Engineer: The target is an Imm33 domain-containing immunity protein from Bacillota, or possibly one domain of it: MKTSSGLGGSVVSNNILKNIGDLKWCIKEEPVNDLDNGWRFLSDIDTEEFLANASNMSVCDWGTIIEIEPAIINIFDMPIGTDITLLSENNKKYFVYTDSGEKVVF

The starting binder is an 80-residue helical miniprotein: NDEMSPLARMRYGGLKLLYIGLKIAINTVLFELALRLLEEAIEEGDEEGARYYLDNARQIIQAVLDFYEEAQRELAREAQ

Modelled complex:
Amino acid sequence: MKTSSGLGGSVVSNNILKNIGDLKWCIKEEPVNDLDNGWRFLSDIDTEEFLANASNMSVCDWGTIIEIEPAIINIFDMPIGTDITLLSENNKKYFVYTDSGEKVVF
Amino acid sequence: NDEMSPLARMRYGGLKLLYIGLKIAINTVLFELALRLLEEAIEEGDEEGARYYLDNARQIIQAVLDFYEEAQRELAREAQ
Repeated sequence: MKTSSGLGGSVVSNNILKNIGDLKWCIKEEPVNDLDNGWRFLSDIDTEEFLANASNMSVCDWGTIIEIEPAIINIFDMPIGTDITLLSENNKKYFVYTDSGEKVVF
Repeated sequence: NDEMSPLARMRYGGLKLLYIGLKIAINTVLFELALRLLEEAIEEGDEEGARYYLDNARQIIQAVLDFYEEAQRELAREAQ
């Protein structure tokens, strides 16, 4: 996999990449190498069993994920350990911290 | 109205084995990436890149093995 943005790749649910589910759950973990940016993106339809199966996920470059879900353009530099949820209200997308519900402000 | 993330359902729903499985799955995908990058480095004659991704692959597979051991401990606990 080649990154076009220079921002590496993320582990992403195949439901997002196949446009079957919408990007919703976002967590940032410690990167494992210089290509991994630490972000993991899961879809709104992913079940626990689906996610426990490596064949259901892929590494995808940041630029391609932005093309699928532009709302992530501002989250890249959030700290390791970030756990946020993408929500929609009145056709406007925004993030909240998953455990508190507090709105993420950029 | 109360929607929980998959991570929260695994953690609070008593599905710790599935949570460990998620960690294994993520690292397995990253291990496969490291092996592909190693293969590309070898094909290109990039000796420094090959050393980097070989060491990286070893580190990732160790993390997978550590999570596997954690799953084994959880299975033993649940059998009680």

Where does it sit?

Analyst: Its N-terminus and first helix lie by target W25 and E48. Helix 2 covers a hydrophobic patch around target V11, L51 and M57, and helix 3 meets the target loop from V32 to L35. Every structure and outcome here is a computed prediction, not a laboratory measurement.

Engineer: Call the best design so far the template. What does R9E do in helix 1?

Analyst: It is predicted to bind better and becomes the template. Position 9 gives up its salt bridge to target E48, while binder R11 and Y12 reach target D83, which may outweigh that cost.

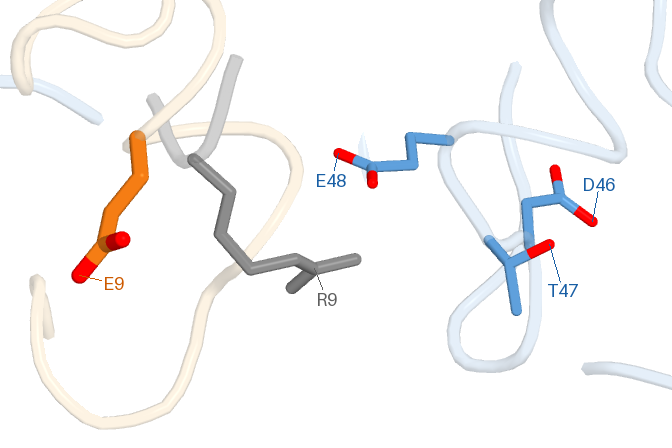
R9E beside target D46, T47 and E48, with the old side chain gray, the new one orange and the target blue. Each close-up shows one of several predicted models, with close polar atoms joined by dashes; the text follows the consensus of the predictions, so the two can differ.

Engineer: And Y53W, in helix 3?

Analyst: Predicted binding is about level, so the template stays. Tryptophan trades a hydrogen bond to target D34 for packing against N33 and L35, apparently an even exchange.

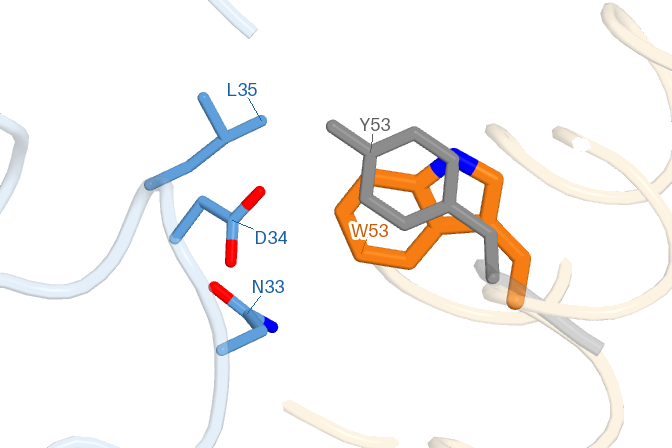
Y53W with target N33, D34 and L35.

Engineer: What about L22E and A25L in helix 2, with N56S in helix 3?

Analyst: That is a large predicted loss, and we drop it. The mutant cannot be placed reliably, so there are no new contacts to read. A charge beside target M57, crowding near target A54 or lost hydrogen bonds to the target loop could each contribute.

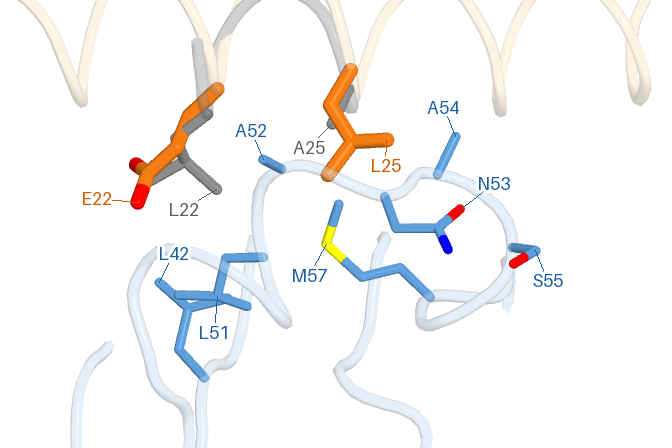
A25L and L22E laid onto the template's pose, near target L51, A52, A54 and M57.

Engineer: How does I26D fare, in helix 2?

Analyst: It is predicted to bind far worse, so isoleucine stays. I26 nestles against target V11, R40 and M57. Aspartate loses that packing and brings a negative charge close to target E29, which probably repels it.

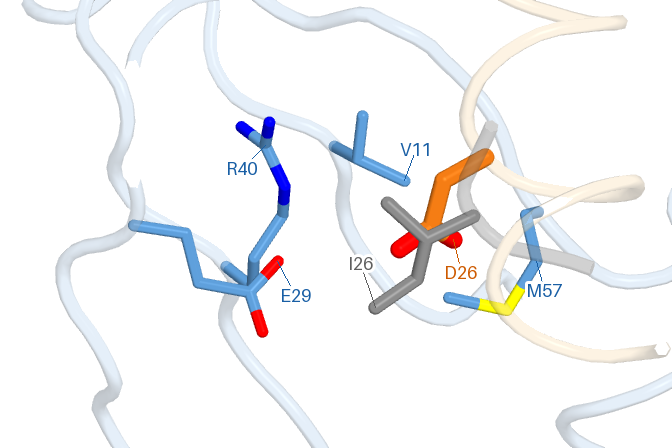
I26D among target V11, E29, R40 and M57.

Engineer: Suppose we combine D2V near the N-terminus, E9R, and I60N in helix 3.

Analyst: A predicted gain makes this the template. The pose shifts, and V2 lies against target T85, V96 and T98, where aspartate had no stable partner. R9 regains its salt bridge to target E48, and N60 hydrogen-bonds to target N33 instead of touching V32. Each looks chemically suitable, but none can take the credit alone.

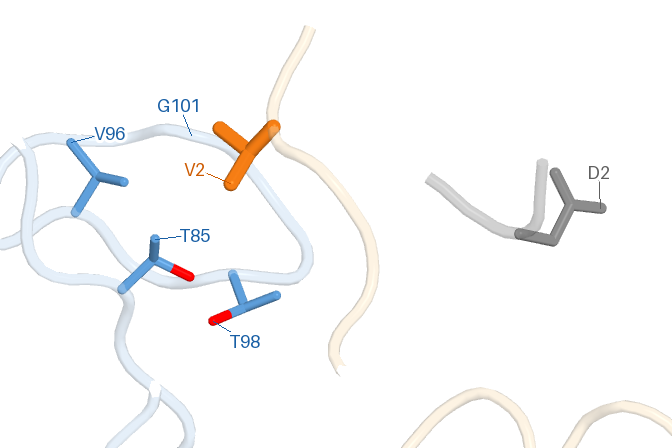
D2V near target T85, V96 and T98, with the old binder laid onto the new pose.

Engineer: What of K23H in helix 2, with Y53N?

Analyst: The prediction hardly moves, and neither is kept. Histidine replaces a salt bridge to target E29 with a hydrogen bond and packing, while N53 only grazes target L35, where tyrosine rested.

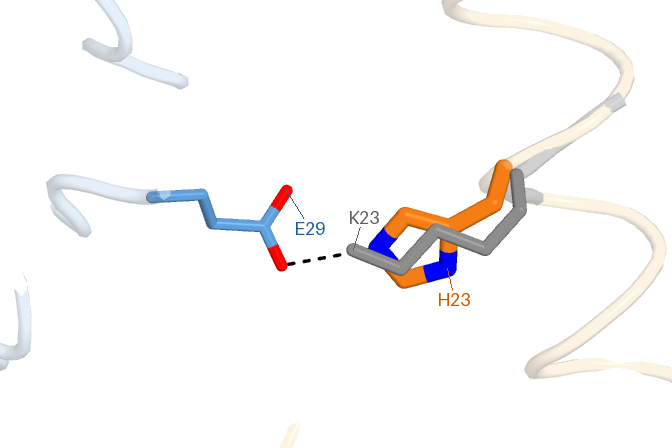
K23H beside target E29.

Engineer: And L22Y, together with L65K in helix 3?

Analyst: This mutant is predicted to bind better, and both mutations carry forward. Tyrosine keeps leucine's contact with target L51 while leaning on and hydrogen-bonding to target E29, which loses its salt bridge to binder K23. A ring with a polar tip plausibly suits this border between greasy and charged surface. Position 65 has no lasting target contact either way, though K65 could help indirectly.

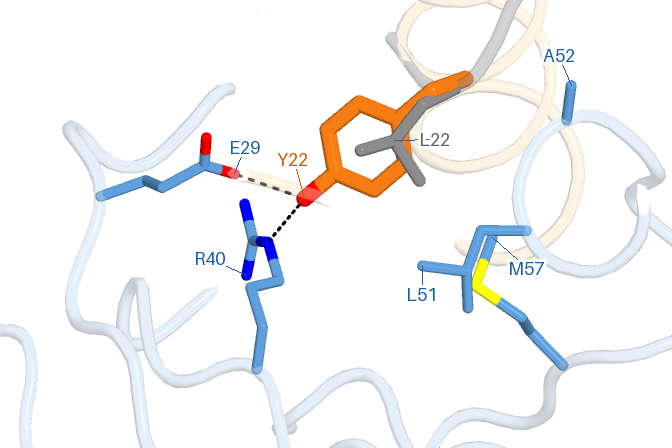
L22Y with target E29, R40, L51 and M57.

Engineer: What happens with L33Q in helix 2 and Y52D in helix 3?

Analyst: Expected binding is much the same, leaving the template in place. Q33 still touches target V59 and adds a hydrogen bond to the backbone of target M1. D52 loses tyrosine's hold on target D34, perhaps offsetting that addition.

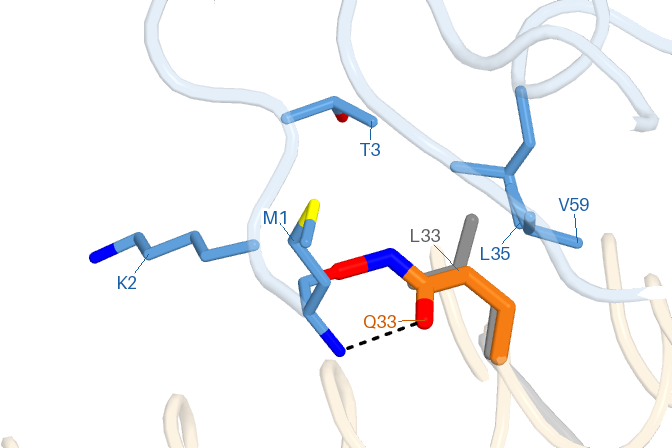
L33Q near target M1, L35 and V59.

Engineer: How about E3Q in the N-terminal loop, with R9Y and N56R?

Analyst: It is roughly a predicted tie, and none is adopted. Q3 holds target K24 by a hydrogen bond instead of a salt bridge, and Y9 touches target E48 without pairing charges. R56 swaps hydrogen bonds to the target loop for a salt bridge with its D34. Keeping the same partners may explain the tolerance.

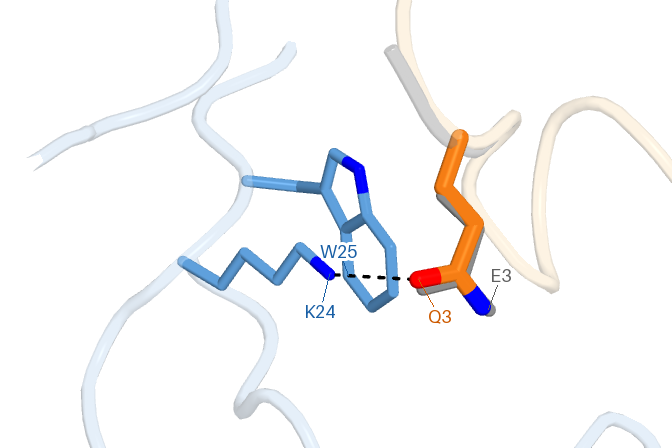
E3Q beside target K24 and W25.

Engineer: What does I26W do?

Analyst: It is predicted to bind worse and is set aside. Tryptophan keeps target V11 and R40, reaches V32 and hydrogen-bonds to E29, but loses M57. Binder E3 and P6 also lose contacts, suggesting that the bulky ring disturbs the wider fit.

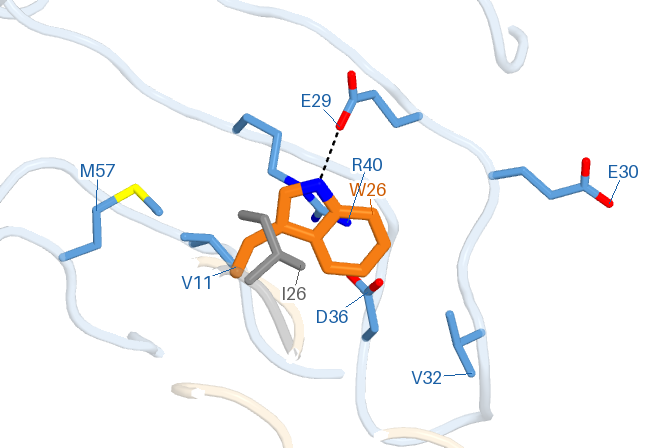
I26W among target V11, E29, V32, R40 and M57.

Engineer: And A25L with L30W, both in helix 2?

Analyst: The predicted loss is large, so neither stays. L25 spreads beyond target N53 and A54 to L51, A52 and M57, while W30 adds target G9, V11, V32 and N33. Yet binder I26 loses target M57, and binder L37 loses target L35. The larger side chains may prop their neighbours away, so touching more need not mean fitting better.

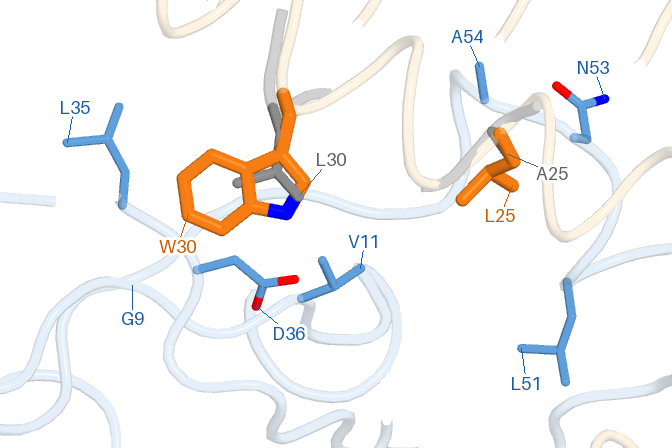
L30W and A25L with target V11, L35, D36, L51 and A54.

Engineer: What about G13Q, in the loop after helix 1, plus N27L in helix 2?

Analyst: That pair is predicted to bind far worse and is discarded. Their own contacts don't explain it: position 13 still has no stable partner, and 27 still touches target V32. Glycine may permit a turn that glutamine strains, but neither mutation is seen alone.

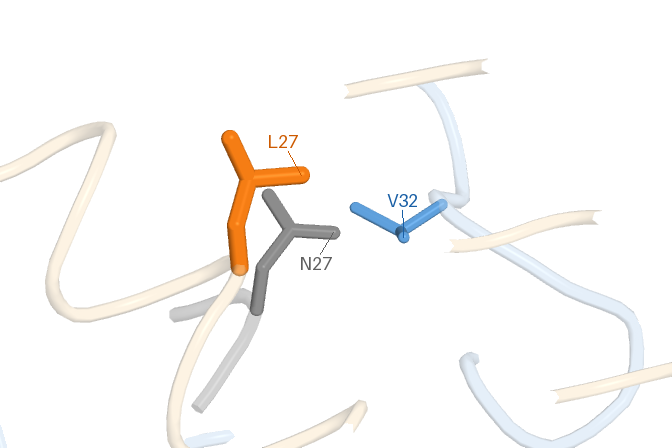
N27L beside target V32.

Engineer: Take L18Q and T28I in helix 2, with Y52F.

Analyst: Little changes in predicted binding, and the template stands. Position 18 moves from target E49 to E48, and 28 stays against target A54. F52 loses the hydrogen bond to target D34 but lies against D34 and L35, so the hydroxyl seems dispensable.

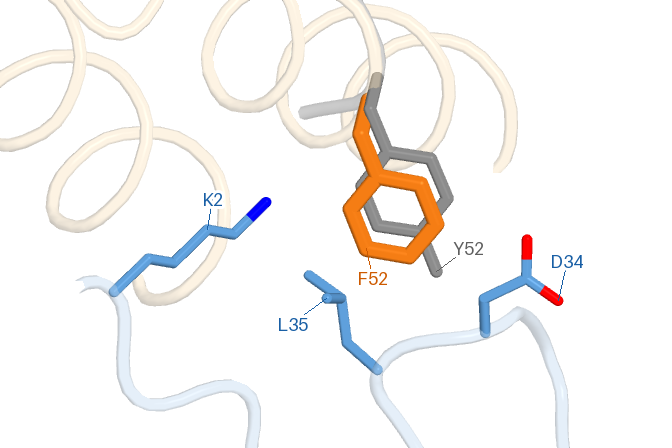
Y52F with target K2, D34 and L35.

Engineer: What follows from Y22L, Y52D and N60L?

Analyst: A large predicted loss, so we keep the template. Hydrogen bonds to target E29, D34 and N33 all vanish, although L22 touches target L51 and M57, and L60 touches target V32. Y52D is tolerated alongside L33Q, which points toward positions 22 and 60, or toward losing these bonds together.

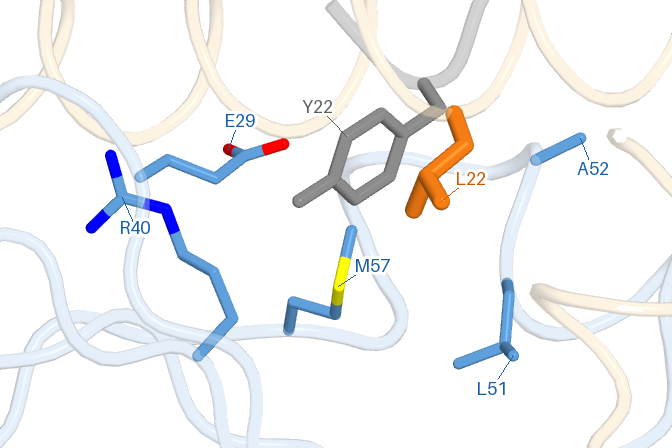
Y22L near target E29, R40, L51 and M57.

Engineer: And L18V alone?

Analyst: It is predicted to be about neutral and is not kept. Like glutamine, valine touches target E48 instead of E49, suggesting an undemanding position.

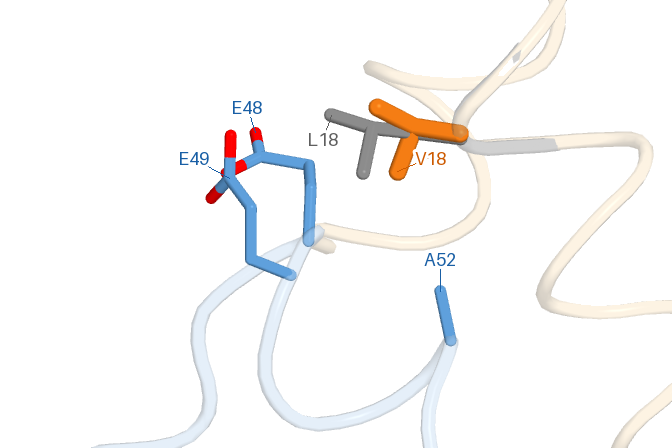
L18V with target E48, E49 and A52.

Engineer: How do Y53Q, N56S and Q59N fare, all in helix 3?

Analyst: Together they are predicted to bind worse, and the template is unchanged. Q53 loses target K2 and only brushes L35. S56 hydrogen-bonds to target N33 but lets go of D34 and L35, and N59 no longer rests on target N33. The smaller side chains probably cover this loop less well.

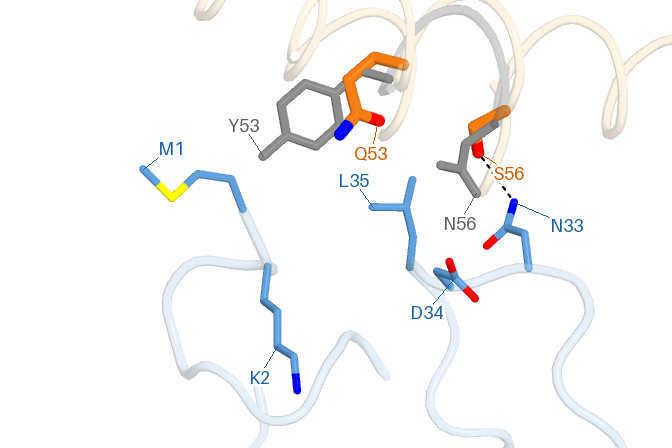
N56S and Y53Q near target K2, N33, D34 and L35.

Engineer: Which design comes out best?

Analyst: The one carrying D2V, L22Y, I60N and L65K, which is predicted to bind far better than the start, with a confidently modelled interface: NVEMSPLARMRYGGLKLLYIGYKIAINTVLFELALRLLEEAIEEGDEEGARYYLDNARQNIQAVKDFYEEAQRELAREAQ

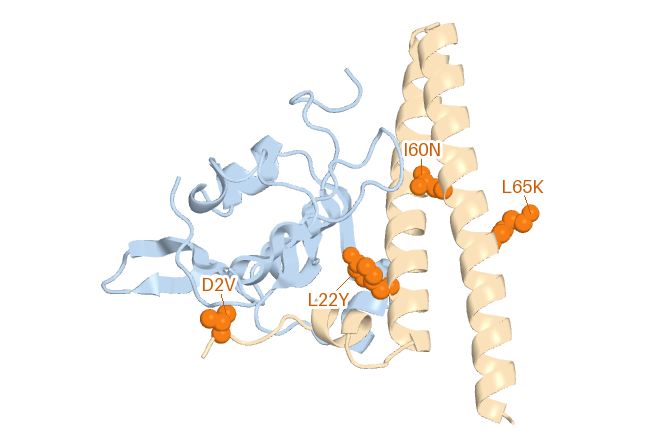
The final complex, with the target pale blue, the binder pale orange and side chains that differ from the start as orange spheres.

Engineer: So what does this target want from a binder?

Analyst: The predictions favor a closely fitting hydrophobic face on helix 2. The clearest case is binder I26, against target V11, R40 and M57, which outranks both aspartate and tryptophan. Evidence from combined mutations also favors a small residue at binder position 25, leucine at 30, tyrosine at 22 to span target L51 and E29, and valine at 2 near target V96. Along the target's N33 to L35 loop, they favor hydrogen-bonding side chains with enough reach, such as binder N56 and N60.

Binder positions 18 and 53 tolerate some variety, and the R9 salt bridge appears optional. The predictions argue against an acid or a large ring at 26, enlarging 25 and 30 together, pairing G13Q with N27L, and stripping several contacts from that target loop at once.